Shaping a minibinder for a Mop domain

The target is a Mop domain-containing protein, and the sequence shown may represent just one domain of it. The binding site combines an exposed strand edge, a neighbouring helix and a hydrophobic patch bordered by polar and charged side chains.

Target sequence: MTLSARNRLSGTVESLEIGENTAEVQVELRDGETVTAVITANSAERLDLSEGDSVDAIVKATDVMVDA

Starting minibinder, 82 residues: SLLKPSEYKKYSVEKELDGAKLIIIPFLNKDGNYVIPAVLKKGKKVRIMILAFPVGKITNKEFKKSAEDDVEDAKELAKEME

Here is the predicted structure of the unmutated complex.
């Protein structure tokens, strides 16, 4: 990734749903909105991700779509 | 060469960085994208950075570079984590 800007969305883990292969992490942002991240179940388990953990979700600027 | 579905797992990473633990385990999602979820945790602080690339749109070299960049970013982020 030669040139990129990144956006940080700060919040807490609101819920964690661990499936067979993947885990859904719902992050509650300061304004009450949520963002969902999908990682491997293995990562969620090995890192002992828990509700209440402080989370920064990092989004590459080029991945953000603007709909006005 | 274009990255094949049999190759992406070799770019997995597990490292300890300034007391934080970094795990990157790529996967192929059901929409046909290779996903690189970099998860860094120190105590109760977590940072998640996810990149995705369509199958057929990324080479081995590019995918490896993306994973290496995530490791370098994680090193800097771990220094910020209290």
């Amino acid at each position: 990734m030669t040139l990129s800007a990144r956006n940080r969305l700060s919040g807490t883990v609101e819920s964690l749903e661990i499936g067979e292969n993947t885990a859904e992490v719902q992050v509650e942002l300061r304004d009450g909105e949520t963002v969902t991240a999908v990682i491997t179940a293995n990562s969620a388990e090995r890192l002992d991700l828990s509700e209440g953990d402080s989370v920064d979700a990092i989004v590459k600027a080029t991945d953000v779509m603007v709909d006005a | 060469s274009l990255l094949k579905p049999s190759e992406y797992k070799k770019y997995s990473v597990e490292k300890e960085l300034d007391g934080a633990k970094l795990i990157i385990i790529p996967f192929l999602n059901k929409d046909g994208n290779y996903v690189i979820p970099a998860v860094l945790k120190k105590g109760k602080k977590v940072r998640i950075m996810i990149l995705a690339f369509p199958v057929g749109k990324i080479t081995n070299k590019e995918f490896k570079k993306s994973a290496e960049d995530d490791v370098e970013d994680a090193k800097e982020l771990a220094k910020e984590m209290e």

All structures and binding outcomes here are computer predictions, not measurements. Each candidate is made from the baseline, the best design so far, and compared with it. Its edits are carried forward only if it becomes the new baseline.

The first candidate makes I23→W in the binder's second strand, where isoleucine rests against S43, R46 and L47 of the target helix. Predicted binding is much weaker. No reliable bound structure emerges, so it is only an inference that tryptophan is too bulky for this space.

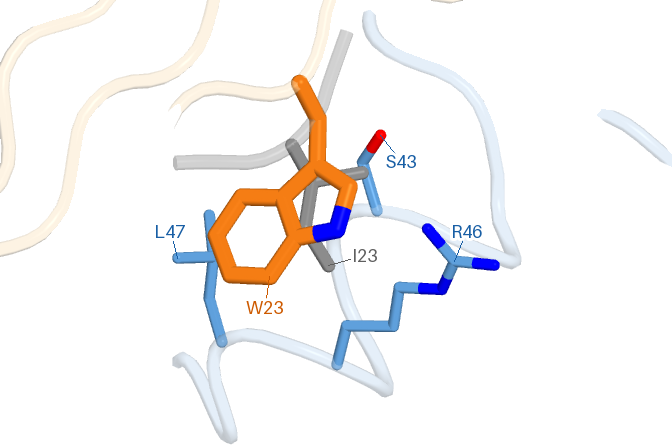
Binder edit I23→W, with the old side chain in gray, the new one in orange and target S43, R46 and L47 in blue. The close-ups each come from a single predicted structure, whose polar contacts are dashed; the discussion ignores those that don't recur across predictions.

Next, I23→V shortens that side chain, while P37→I replaces a fourth-strand proline touching target I39. This candidate is expected to be a much weaker binder. It cannot be placed on the target with confidence; lost helix packing or crowding near target I39 could be responsible.

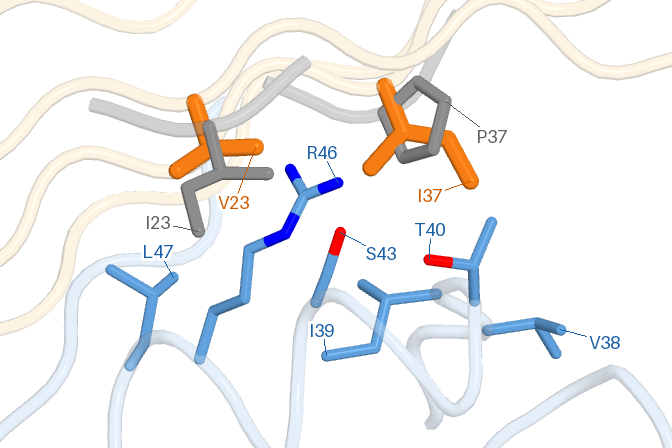
Binder edits I23→V and P37→I beside target I39, S43, R46 and L47.

S6→E changes a binder loop residue with no lasting target contact, and I25→E changes a second-strand residue lying against target T40 and N42. Predicted binding is stronger, and both edits enter the baseline. The glutamate at position 25 keeps the packing and adds hydrogen bonds to both residues. A carboxylate plausibly suits these polar neighbours better than a hydrocarbon does, though its effect is not separated from the loop edit.

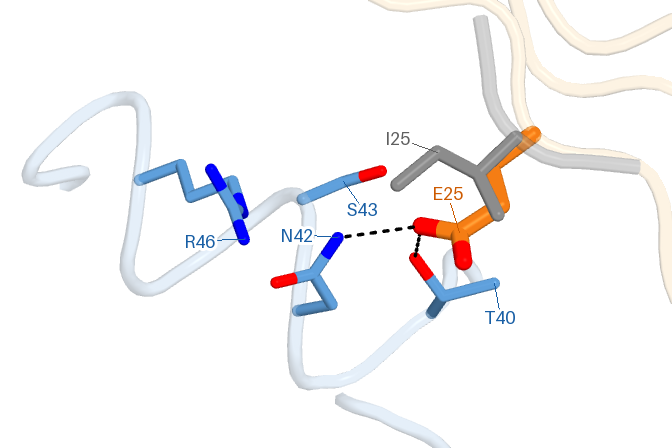
Binder edit I25→E beside target T40, N42, S43 and R46.

I23→M, facing the target helix, comes with V39→W, at a fourth-strand valine touching target I39 and L47. The pair weakens predicted binding. Methionine reaches only target R46, while tryptophan leaves target I39, lies along the helix and hydrogen-bonds to target S43. Binder I48 also loses target A37, suggesting that the new side chains disturb a close hydrophobic fit.

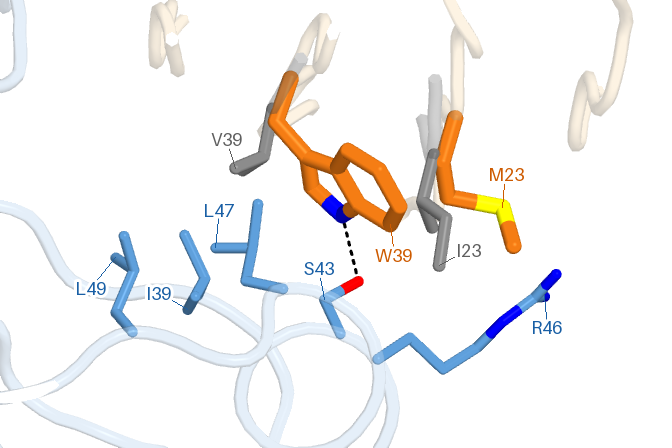
Binder edits V39→W and I23→M beside target I39, S43, R46 and L47.

Another candidate combines F27→I and R47→H. Binder F27, in the third strand, covers target T22, V38, I39 and T40; binder R47, in the fifth, forms a salt bridge with target D56 but sits near the like charge of target R8. Predicted binding is essentially unchanged, and the baseline stays. Isoleucine reaches the same residues as the ring did. Histidine gives up both the salt bridge and the repulsion, which may offset each other.

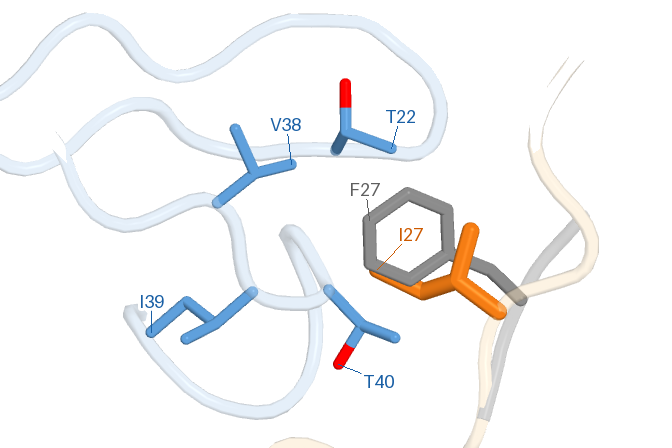
Binder edit F27→I beside target T22, V38, I39 and T40.

L51→S replaces a fifth-strand leucine that leans on target K60. The result is expected to be a stronger binder and becomes the baseline. Serine only grazes the lysine, so no new contact explains the gain. A small polar group may simply be easier to accommodate beside a charged residue.

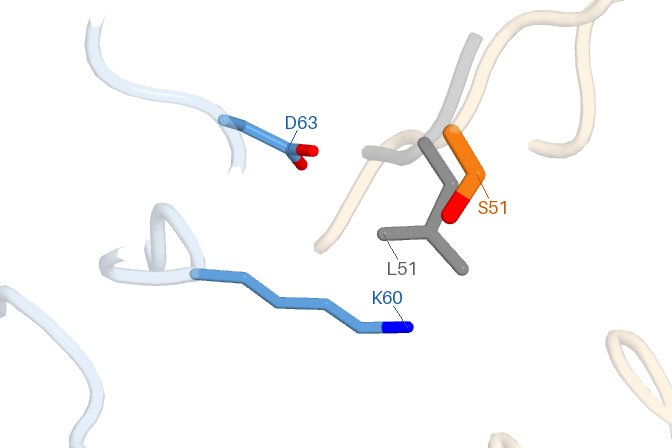
Binder edit L51→S beside target K60 and D63.

In the binder's second helix, A67→V enlarges a residue with no regular partner on the target. Predicted binding stays about level, and the edit is not kept. Valine also stays clear of the target, and a new salt bridge between binder D70 and target K60 brings no evident benefit.

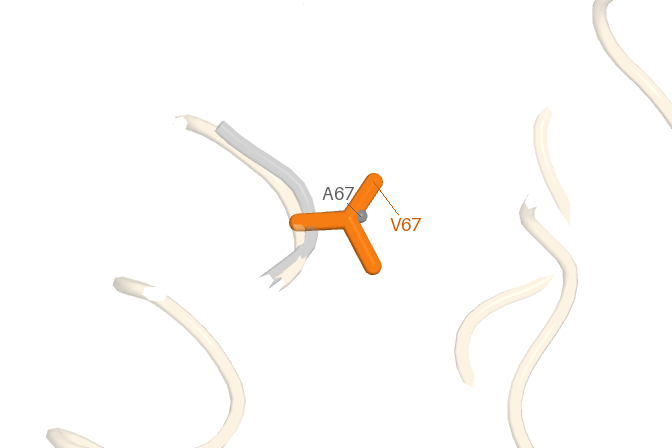
Binder edit A67→V, with no target residue near enough to draw.

A52→Q alters a fifth-strand alanine that makes no persistent target contact. There is no appreciable change in predicted binding, so the baseline stands. Binder S51 gains a hydrogen bond to target K60 and binder K41 slips off target L49, but the glutamine finds no partner, which probably explains its small influence.

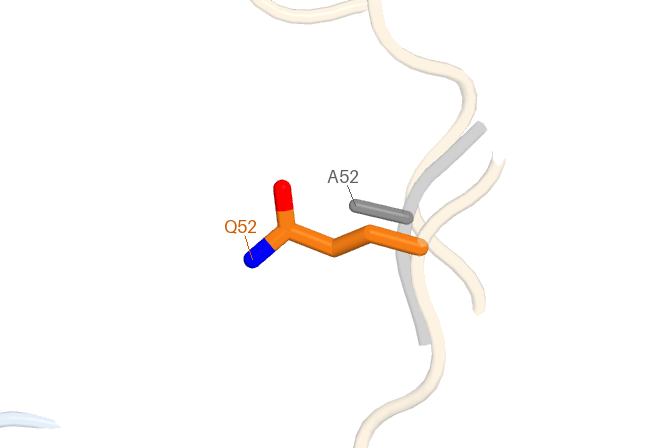
Binder edit A52→Q, with no target residue close enough to show.

K44→A and V46→L lie where the binder pairs with the target's strand edge. Binder K44, in a loop, makes a backbone hydrogen bond with target S54. Binder V46, in the fifth strand, bonds likewise to target S54 and D56 and nestles against target L49, D53 and V55. Predicted binding is weaker. All these contacts persist, so they do not explain the loss.

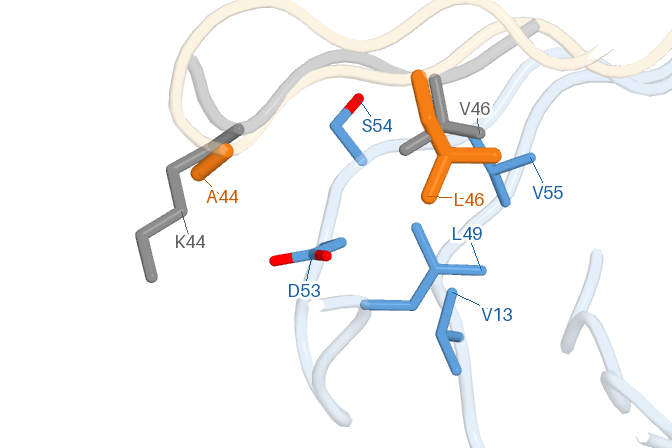
Binder edits V46→L and K44→A beside target L49, D53, S54 and V55.

K41→Q is paired with K45→R. Binder K41, in the fourth strand, hydrogen-bonds to the backbone of target L47 and D48, touches target L47 and L49, and forms a salt bridge with target D53. Binder K45 merely brushes target S54. This candidate is expected to be a far weaker binder. Glutamine retains only the contacts with target L47, and arginine hardly engages. The likeliest cause is loss of the lysine's reach and charge at position 41, although the edits are not tested separately.

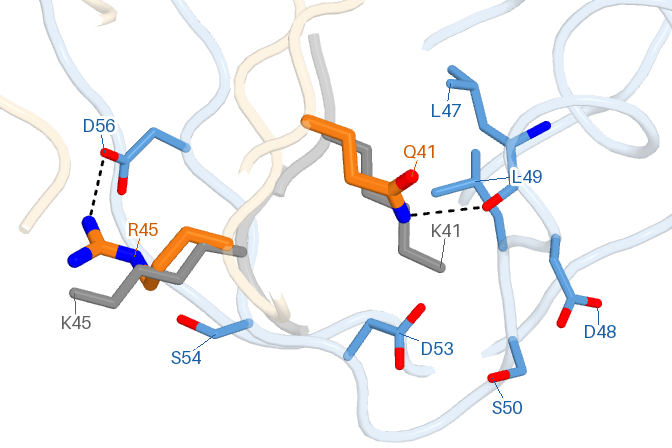
Binder edits K41→Q and K45→R beside target L47, D48, L49, D53 and S54.

E14→N changes the first-strand glutamate that forms a salt bridge with target R46, and K21→H changes a second-strand lysine resting on target L47. Together they give weaker predicted binding. Histidine still touches the leucine, but the short, neutral asparagine scarcely reaches the arginine, making the missing salt bridge a likely cause.

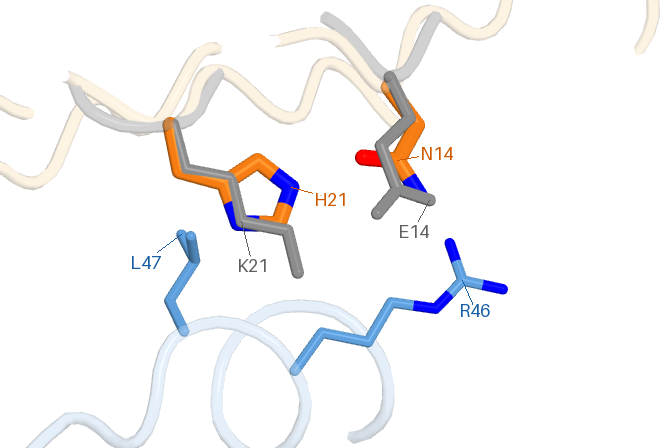
Binder edits K21→H and E14→N beside target R46 and L47.

K41→H replaces the lysine that bridges to target D53. With it comes I48→L, at a fifth-strand residue that touches target A37 and V55 and pairs with the backbone of target D56 and I58. Predicted binding is far weaker. No dependable complex is available to inspect, but histidine probably cannot reproduce the lysine's network, and leucine may fit the strand less well.

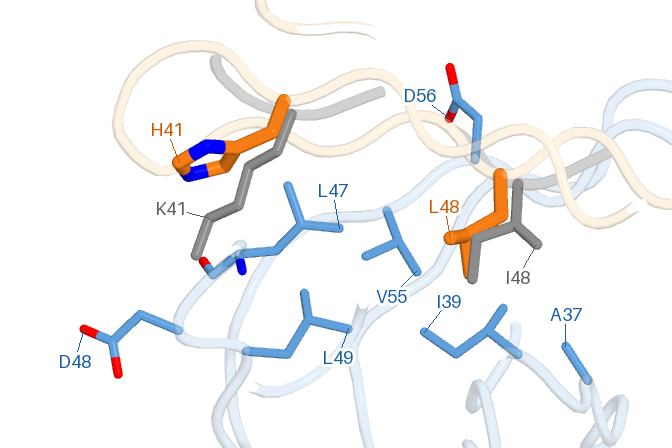
Binder edits I48→L and K41→H beside target A37, L47, D48, V55 and D56.

P5→A edits a binder loop with no stable target contact, while E25→A removes a carboxylate that now hydrogen-bonds to target T40, N42 and S43. A weaker binder is expected. Alanine touches only target T40 and makes none of those bonds. Alongside the earlier comparison with isoleucine, this suggests that hydrogen bonding is what position 25 rewards.

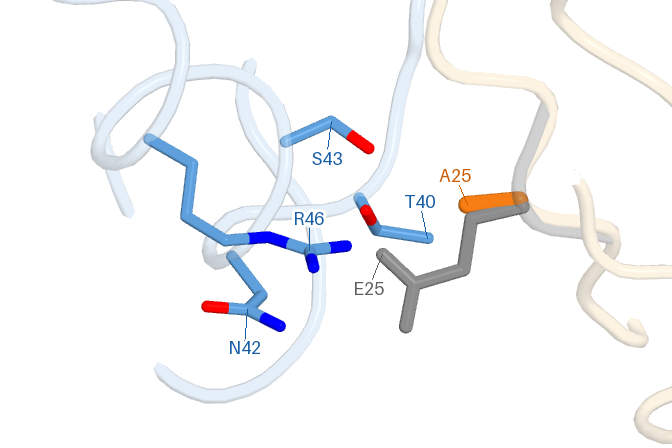
Binder edit E25→A beside target T40, N42, S43 and R46.

E14→H changes the salt-bridge partner of target R46, and V39→L enlarges the valine on target I39 and L47. Predicted binding weakens. Histidine hydrogen-bonds to the arginine without forming a salt bridge. Leucine keeps the valine's partners, but binder V46 loses target D53 and binder I48 loses target A37. Both the lost charge and the extra bulk may contribute.

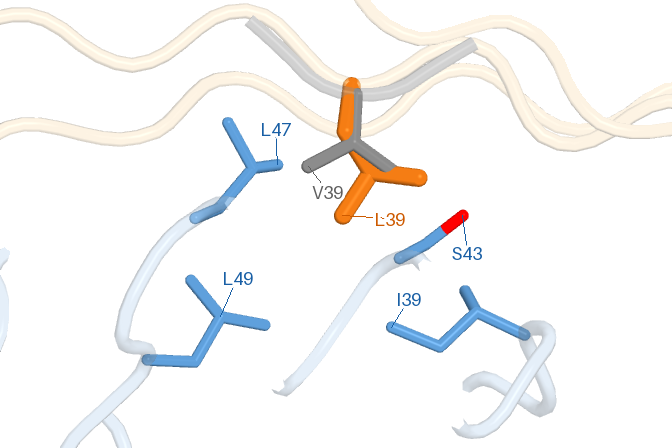
Binder edit V39→L beside target I39, S43, L47 and L49.

E14→K reverses the charge facing target R46, and V46→H puts a ring where valine meets target L49, D53 and V55. The candidate is expected to be a weaker binder. Lysine brings a positive charge close to the arginine. Histidine preserves the strand pairing and bonds to the backbone of target L47, but binder K41 trades its salt bridge with target D53 for one with target D48 and loses other contacts. Repulsion and this rearrangement are both plausible costs.

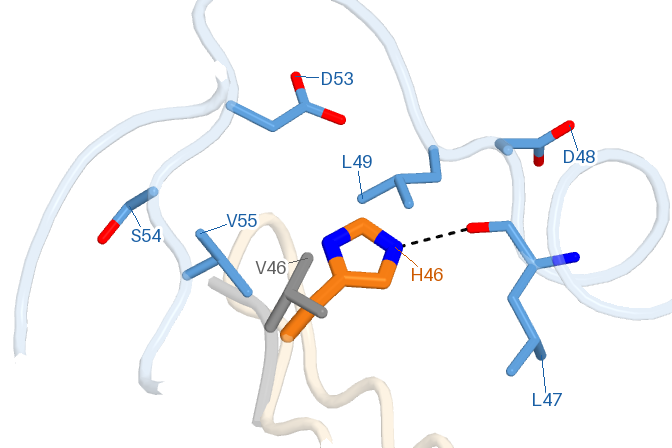
Binder edit V46→H beside target L47, D48, L49, D53 and V55.

R47→V replaces the arginine near target R8, which in this baseline touches target I58 and bridges to target D56. It is joined by E82→N, at the binder's terminus, which has no sustained target contact. Predicted binding is stronger, and both edits are kept. Valine rests on target I58, binder I50 gains a backbone hydrogen bond to that residue, and binder S51 bonds to target K60. The earlier histidine also removed the repulsion, with no gain in its candidate, so valine's preference for strands and its hydrophobic fit may matter too. A contribution from E82→N cannot be excluded.

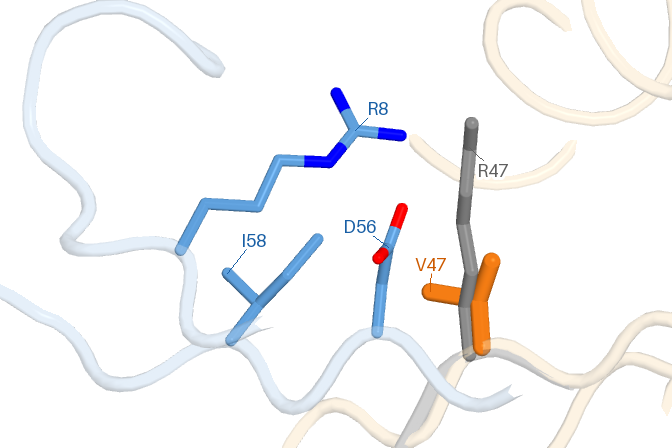
Binder edit R47→V beside target R8, D56 and I58.

This candidate is the best of the series. It carries S6→E, I25→E, R47→V, L51→S and E82→N, and is expected to be a much stronger binder than the starting design, with a confidently modelled interface.

Final sequence: SLLKPEEYKKYSVEKELDGAKLIIEPFLNKDGNYVIPAVLKKGKKVVIMISAFPVGKITNKEFKKSAEDDVEDAKELAKEMN

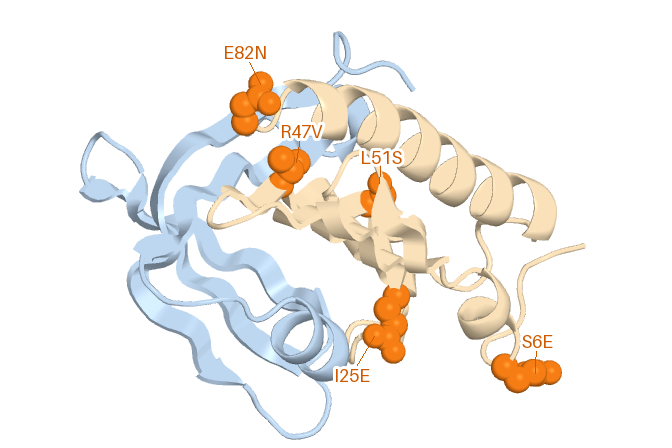
The final complex, with the target in pale blue, the binder in pale orange and side chains that differ from the start as orange spheres.

For this target, the predictions favor a binder whose residues 44 to 50 pair with the target backbone from S54 to I58. Hydrophobic side chains at binder I23, F27, V39, V46 and I48 cover the adjoining surface. Around them, the preferred binder residues are a glutamate at 14 for target R46, a glutamate at 25 for target T40, N42 and S43, and a lysine at 41 for target D53 and the nearby backbone. A compact hydrophobic residue at binder position 47 and a small polar one at 51 also appear to suit the site.

The predictions argue against tryptophan at binder position 23. On the less direct evidence of paired edits, they also discourage other replacements for that isoleucine, added bulk at binder positions 39 and 46, and giving up the charged side chains at 14, 25 and 41.